# Point mutants of a minibinder against a Mesonia DUF306 domain-containing protein

The target was a DUF306 domain-containing protein from Mesonia.

Target sequence: MKLKGFILLFVAFNLIGCKDSEENSTKALETAAYTVEKVGEMSVEDFKLTMNINLGEDRINGFAGCNDYSGVLNTAEENKLKIMQVVSTRKMCPNAMQAENGFLEALRQTTAYQFSAKKLQFTNAEGKVLIEAKKKK

Starting binder sequence: SEEEAEKLFALYAERFALLIKMADEAGGNEELFEQFKKDFEASYNYMEEKGILNEKLKKFFKKFLKEKEKEFLEFKKKLQ

Co-folded model of the target and the binder:
């Protein structure tokens, strides 16, 4: 048996090495309004959470389940996103405070964004999806 | 019920802790911290007026506020 088999196997192995799967999720964030569908693994549609993104003013605001909130939005690098200096109203809502706290914590942990199936996703640095939202019509 | 009030209050305090933490992570802002403190004190006064504060909750309020003031002062020292 000759060395020809090694060459063919070696070539096939290298071709298996990857097809890039860098589906480019570099769609740019835009000024738009969103309804939040998930926070982490939990569906939160019943709480009517919203995110209004205004890139012209570097702001995000909306409804967090019990209180209205507003914060500074920083998008200095491609895909990178920080939400800072969040303020809110001070209502107490027996049935919504836990969802609101979960949403605010997800905003705090956000360091990037991406799009999947037309939905906006906020992620941490490891790519874990923290918030999934649908653009309002 | 008293148990429901205690749960709601704990969630409310957690919310203020998150807002303070986000402000601190953005470089700290004394005016923003004082606004959160005033809002928290106003909420305490409202709950006392409604008769929904027991002694356990009053102690928790005071401890929580003292802890957040200490954390903010320590954070300011780091920025110097």
């Amino acid at each position: 048996m000759k060395l020809k088999g090694f060459i063919l196997l070696f070539v096939a192995f290298n071709l298996i090495g990857c097809k890039d799967s860098e589906e480019n999720s570099t769609k740019a964030l835009e000024t738009a309004a969103y309804t939040v569908e998930k926070v982490g693994e939990m569906s939160v549609e019943d709480f009517k959470l919203t995110m209004n993104i205004n890139l012209g003013e570097d702001r995000i605001n909306g409804f967090a389940g019990c209180n209205d909130y507003s914060g500074v939005l920083n998008t200095a690098e491609e895909n990178k996103l920080k939400i800072m200096q969040v303020v809110s109203t001070r209502k107490m809502c027996p049935n919504a405070m836990q969802a609101e706290n979960g949403f605010l914590e997800a905003l705090r942990q956000t360091t990037a964004y991406q799009f999947s199936a037309k939905k906006l996703q906020f992620t941490n640095a490891e790519g874990k999806v923290l918030i999934e939202a649908k653009k309002k019509k | 019920s008293e148990e429901e009030a205690e749960k709601l209050f704990a969630l409310y305090a957690e919310r203020f802790a998150l807002l303070i933490k986000m402000a601190d992570e953005a470089g700290g802002n004394e005016e923003l911290f004082e606004q959160f403190k005033k809002d928290f004190e106003a909420s305490y006064n409202y709950m006392e007026e409604k008769g929904i504060l027991n002694e356990k909750l009053k102690k928790f309020f005071k401890k929580f506020l003292k802890e957040k003031e200490k954390e903010f002062l320590e954070f300011k020292k780091k920025l110097q």

All structures and binding effects described here were predicted by computation, and none was measured experimentally.

## 1. D to E at position 24

Binder D24, in helix 1, made no stable target contact. With E, predicted affinity was higher than for the starting design, and this mutant became the baseline. E24 also stayed off the target, but binder L18 gained packing against target L104 and R108, and binder M22 against L104. Binder L8 lost target M92, and binder Y12 lost its packing and hydrogen bond with target R90. The benefit was presumably indirect, perhaps reflecting glutamate's greater helix propensity.

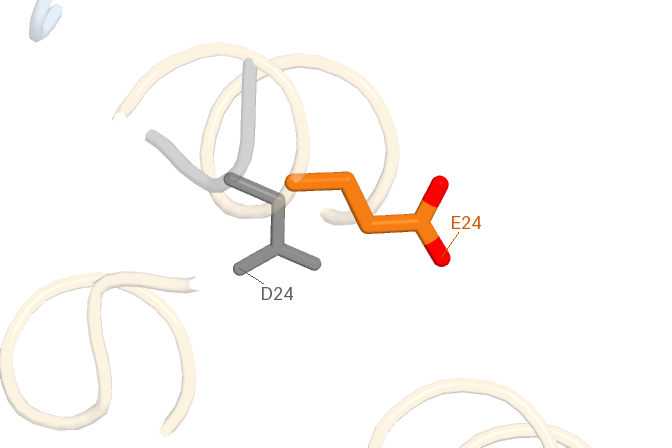
D to E at position 24, with the old side chain gray and the new one orange; target residues, blue in close-ups, are too distant to appear. In every panel, a dashed line is a polar contact in that particular model; the text follows the consensus of the predictions, so the two can differ.

## 2. L to N at position 19

Binder L19, in helix 1, had touched target V86 in the starting design but had no steady partner in the baseline. The prediction for N was a gain in affinity, and the mutation joined E24 in the baseline. N19 made no lasting contact either. Binder R15 gained packing against target E100 and N101 and a hydrogen bond to N101, while binder M22 and S43 lost target L104 and M92, respectively. Better seating of R15 may explain the gain.

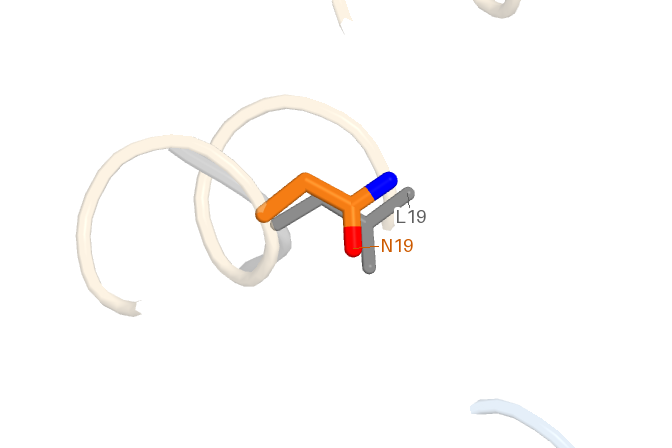
L to N at position 19, with no target residue near enough to draw.

## 3. K to I at position 21

Binder K21, in helix 1, lay against target R108. Predicted affinity with I turned out far lower, and the baseline was kept. No binding mode could be assigned reliably. A short, branched side chain may be unable to follow R108 as flexible lysine did.

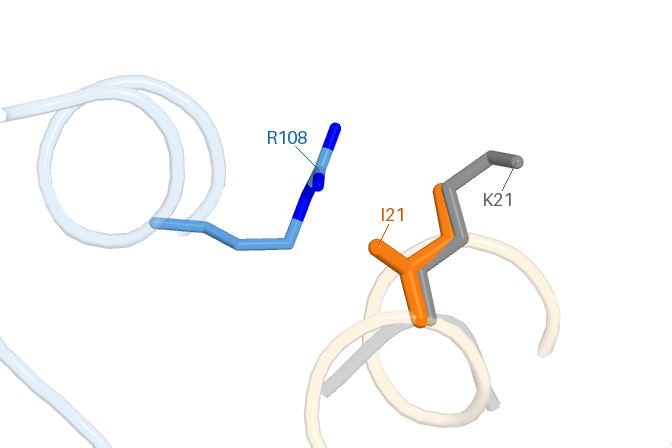
K to I at position 21, overlaid on the baseline pose beside target R108.

## 4. L to R at position 18

Binder L18, in helix 1, packed against target L104, E105 and R108. With R, the target was predicted to be bound far worse than by the baseline. The mutant could not be placed with confidence. Arginine probably brought charge into a nonpolar contact, close to the like charge of R108.

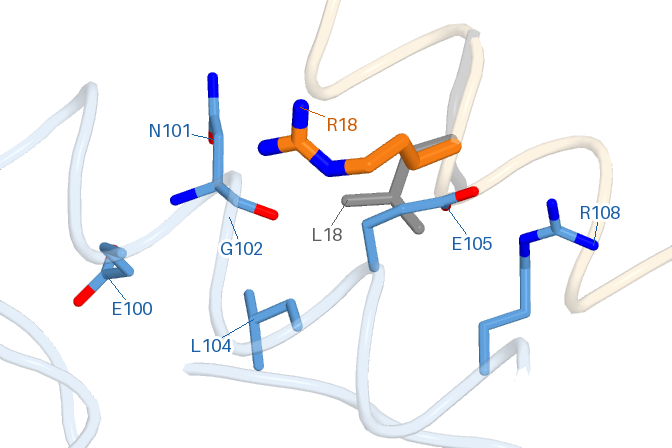
L to R at position 18, overlaid on the baseline pose near target N101, L104, E105 and R108.

## 5. D to L at position 39

Binder D39, in helix 2, rested against target R90 and formed a salt bridge with it. The modelled effect of L on binding was strongly detrimental. L39 still touched R90, but the salt bridge was gone, as was the hydrogen bond from binder R15 to target N101. Packing alone apparently could not replace the charge pairing.

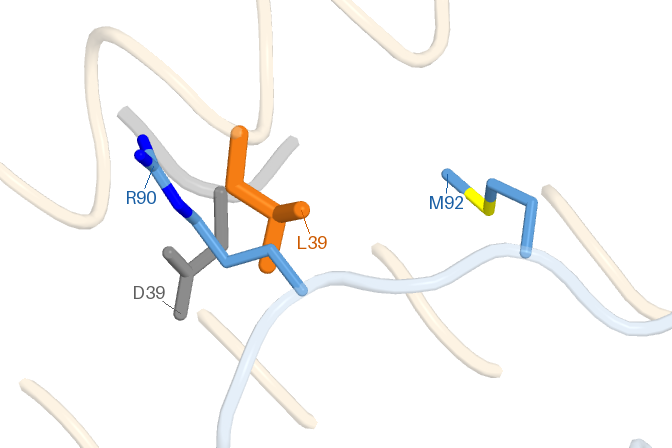
D to L at position 39, with target R90 and M92.

## 6. L to Y at position 18

This mutation put an aromatic ring where binder L18 met target L104, E105 and R108. Computed affinity was far lower than the baseline's, and the geometry of the complex was uncertain. Tyrosine may be too bulky to fit against this target helix.

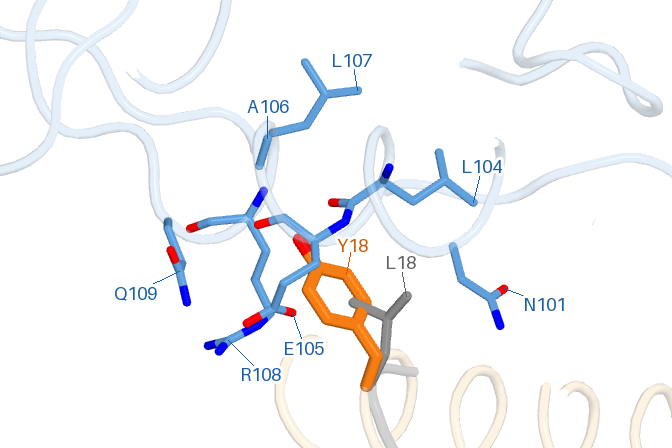
L to Y at position 18, superposed on the baseline pose near target L104, E105 and R108.

## 7. L to A at position 11

Binder L11, in helix 1, contacted target M97 and Q98, and its backbone hydrogen-bonded to target N101. The prediction for A was a large loss of affinity. A11 kept M97 and the backbone bond but not Q98. Binder R15 also lost its hydrogen bond to N101, and binder M22 its contact with target M84. Leucine's reach probably helped to seat the whole helix.

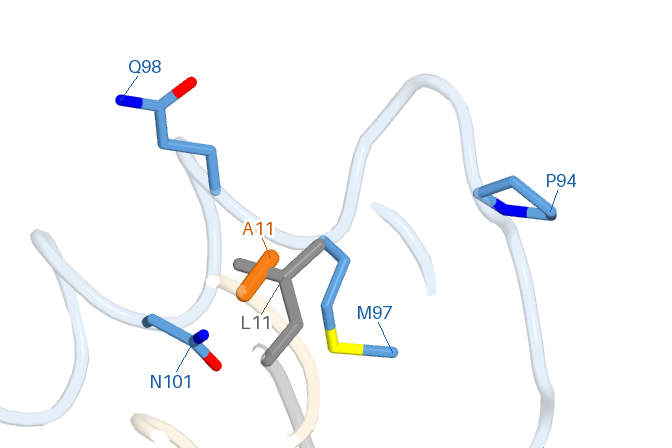
L to A at position 11, with target P94, M97, Q98 and N101.

## 8. M to F at position 22

Binder M22, in helix 1, nestled among target M84, Q85, V86 and R108. Modelled affinity with F turned out far lower, and no dependable pose emerged. A rigid ring, although hydrophobic, probably could not adapt to this site as methionine did.

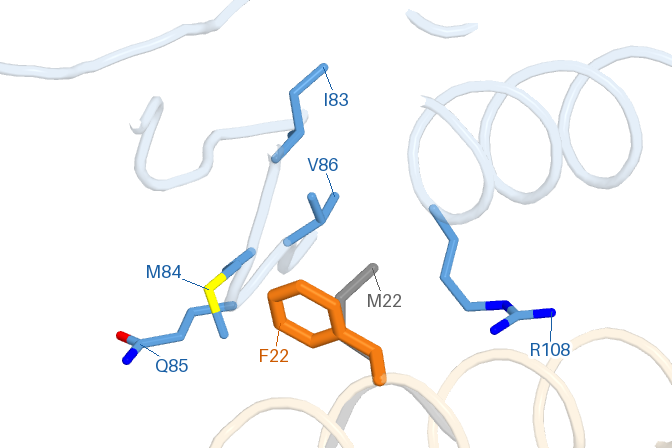
M to F at position 22, overlaid on the baseline pose near target M84, Q85, V86 and R108.

## 9. F to S at position 36

Binder F36, in helix 2, leaned on target V87. With S, the target was expected to be bound far worse than by the baseline. The binder's placement was unresolved. Small, polar serine presumably gave up the hydrophobic cover of this loop residue.

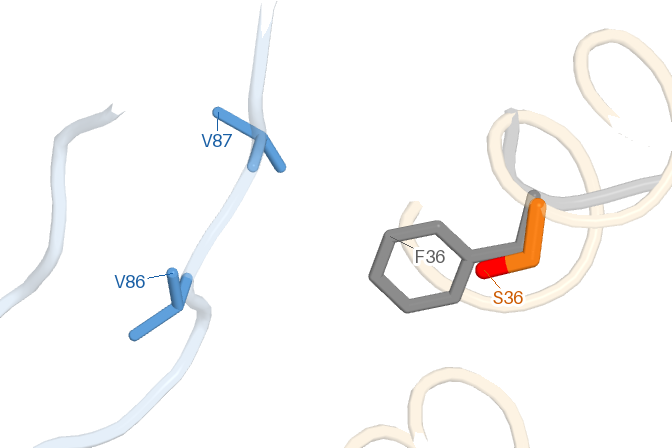
F to S at position 36, superposed on the baseline pose with target V86 and V87.

## 10. L to Q at position 18

A neutral amide replaced binder L18 opposite target L104, E105 and R108. The predicted effect on binding was severely detrimental, with no reliable model of the complex. This suggested that polarity suited the site poorly even without a charge.

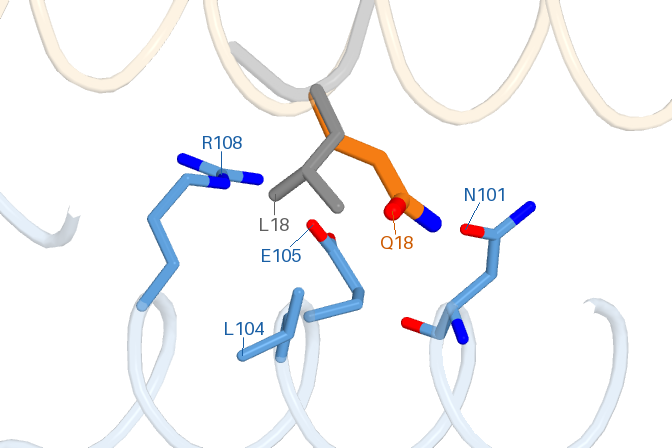
L to Q at position 18, overlaid on the baseline pose with target N101, L104, E105 and R108.

## 11. R to H at position 15

Binder R15, in helix 1, lay along target M97, E100, N101 and L104, with a salt bridge to E100 and a hydrogen bond to N101. With H, predicted affinity fell far below the baseline's, and no convincing pose was found. Shorter and mostly uncharged, histidine probably could not sustain this network.

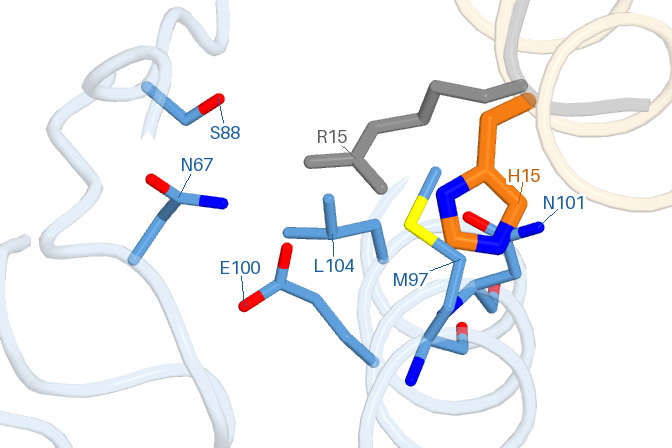
R to H at position 15, superposed on the baseline pose near target M97, E100, N101 and L104.

## 12. L to V at position 18

This mutation shortened binder L18, the partner of target L104, E105 and R108, while keeping it aliphatic. The prediction was a large loss of affinity, and the binding mode was undetermined. Taken with the R, Y and Q mutants, this implied that leucine's shape mattered as well as its hydrophobicity.

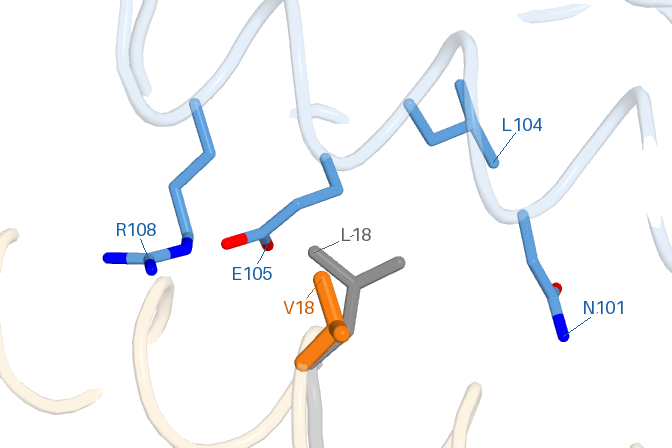
L to V at position 18, overlaid on the baseline pose with target N101, L104, E105 and R108.

## 13. E to T at position 14

Binder E14, in helix 1, touched target N101 and hydrogen-bonded to it. Computed affinity with T turned out far lower, and the mutant could not be positioned reliably. Threonine was probably too short to keep the bond, and it also favors helices less.

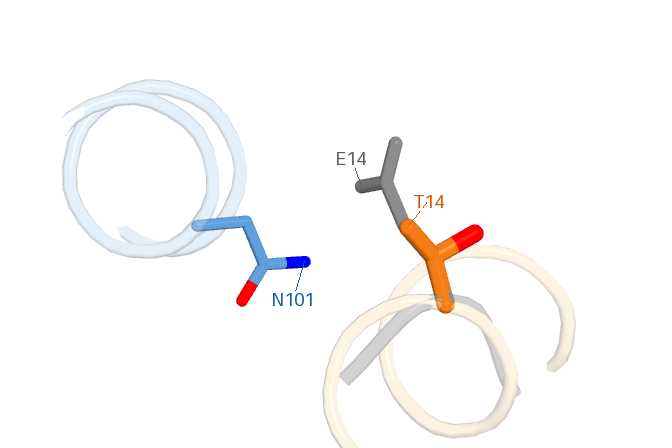
E to T at position 14, superposed on the baseline pose beside target N101.

## 14. F to H at position 36

A smaller, polar ring replaced binder F36 over target V87. The target was predicted to be bound far worse than by the baseline. H36 made no stable contact and the binder shifted, with its R15 losing target L104 and the hydrogen bond to target N101, and its M22 losing target M84. As with serine, reduced hydrophobicity was the likely cause.

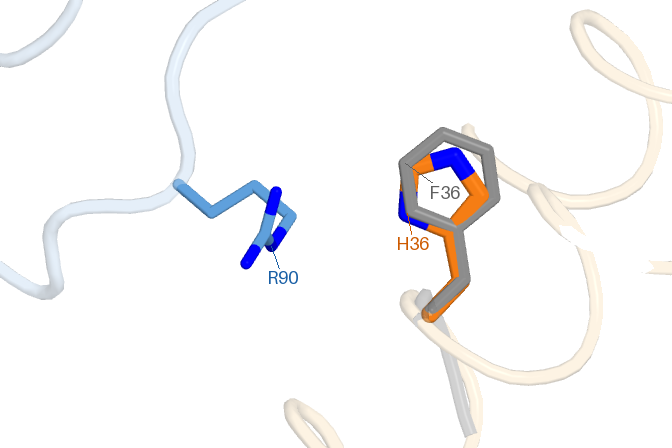
F to H at position 36, with the baseline binder overlaid on the new pose near target R90.

## 15. L to S at position 11

Serine replaced binder L11, whose side chain met target M97 and Q98. The computed effect on binding was strongly detrimental, and no trustworthy pose resulted. Like the alanine mutant, this pointed to a need for nonpolar bulk here.

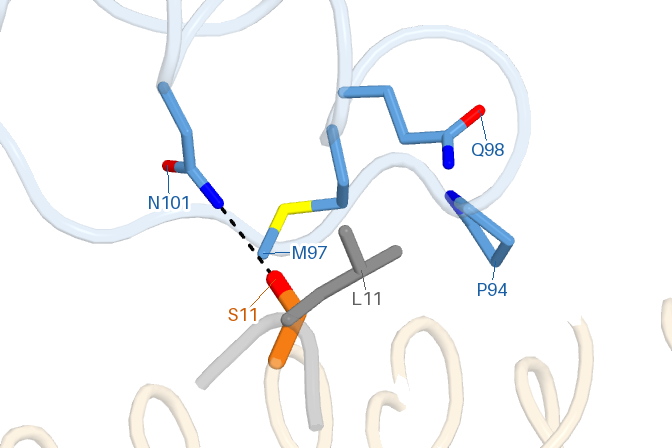
L to S at position 11, with target P94, M97, Q98 and N101.

## 16. A to L at position 26

Binder A26, in helix 1, only grazed target M84 and Q85. With L, modelled affinity was far lower than the baseline's, and the arrangement of the complex was unclear. There may have been no room for a larger side chain.

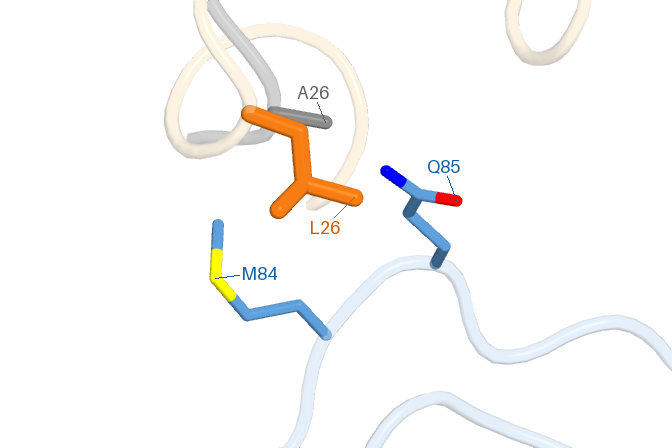
A to L at position 26, overlaid on the baseline pose with target M84 and Q85.

## 17. K to Y at position 21

Tyrosine replaced binder K21 alongside target R108. The prediction was a steep loss of affinity, without a well-defined pose. Both I and Y removed a positive charge near R108, so lysine's flexibility or solvation may have outweighed any repulsion.

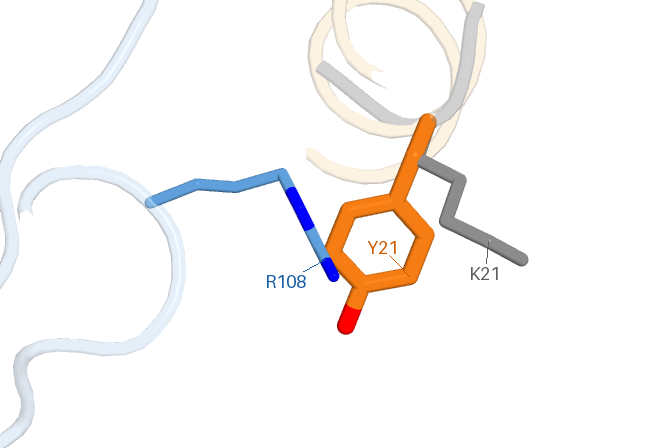
K to Y at position 21, superposed on the baseline pose beside target R108.

## 18. Y to S at position 46

Binder Y46, in helix 2, sat against target M92. Predicted affinity with S turned out far lower. S46 had no steady partner, binder Y12 also lost M92, and binder R15 lost its packing with target E100 and its hydrogen bond to target N101. New contacts from binder Q35 and F36 to target R90 apparently could not make up for the missing ring.

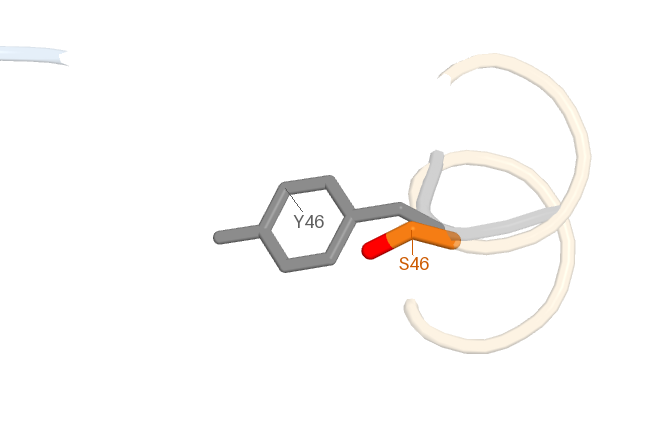
Y to S at position 46, with the baseline binder overlaid on the new pose and no target residue in range.

## 19. Y to R at position 46

A long, charged side chain replaced binder Y46 next to target M92. The target was expected to be bound far worse than by the baseline. R46 merely brushed M92, the binder moved, and its R15 lost contacts with target E100, N101 and L104. Length alone seemed no substitute for an aromatic face against methionine.

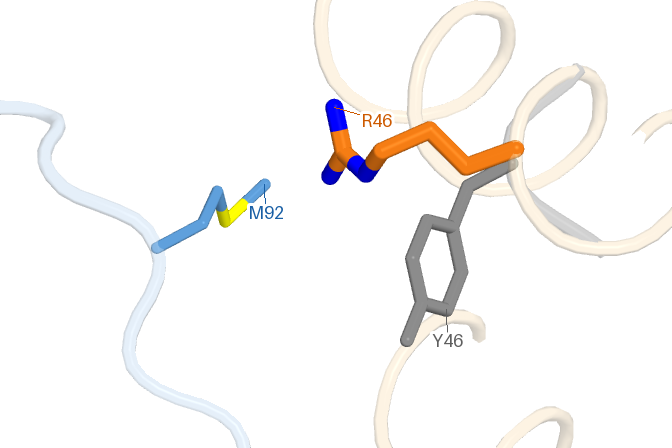
Y to R at position 46, with the baseline binder overlaid on the new pose near target M92.

## Final design and target preferences

The best design was mutant 2, carrying only D to E at position 24 and L to N at position 19. It ranked far above the starting design in predicted binding, and its interface was modelled with confidence.

Final binder sequence: SEEEAEKLFALYAERFALNIKMAEEAGGNEELFEQFKKDFEASYNYMEEKGILNEKLKKFFKKFLKEKEKEFLEFKKKLQ

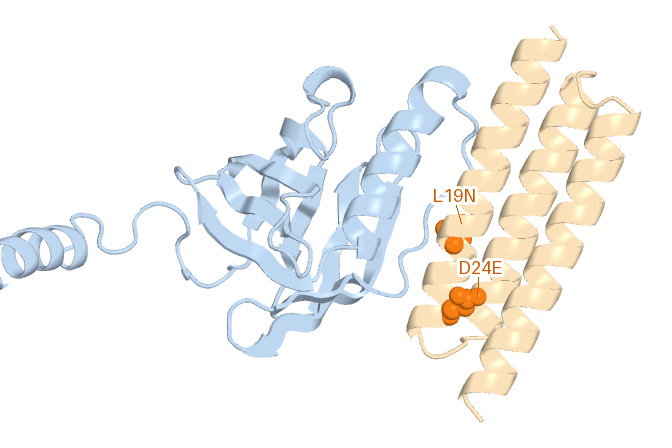
The final complex, with the target pale blue, the binder pale orange and side chains that differ from the start as orange spheres.

In binder helix 1, the predictions favored leucine at position 11 against target M97 and Q98, leucine at 18 against target L104, E105 and R108, and flexible methionine at 22 against target M84 to V86. They also favored long polar side chains: binder E14 and R15 for target N101 and E100, and binder K21 beside target R108. Binder E25 formed a salt bridge with R108 but was not varied. In helix 2, they favored a hydrophobic ring at position 36 for target V87, an acid at 39 for target R90 and an aromatic ring at 46 for target M92.

The predictions disfavored shrinking the hydrophobic anchors or making them polar, adding bulk at positions 18, 22 or 26, and replacing the charged residues at 14, 15, 21 or 39. Many of these mutants lacked a reliable pose, so the reasons remain inferences. The favored substitutions, binder E24 and N19, made no steady target contact and appeared to act through their neighbors.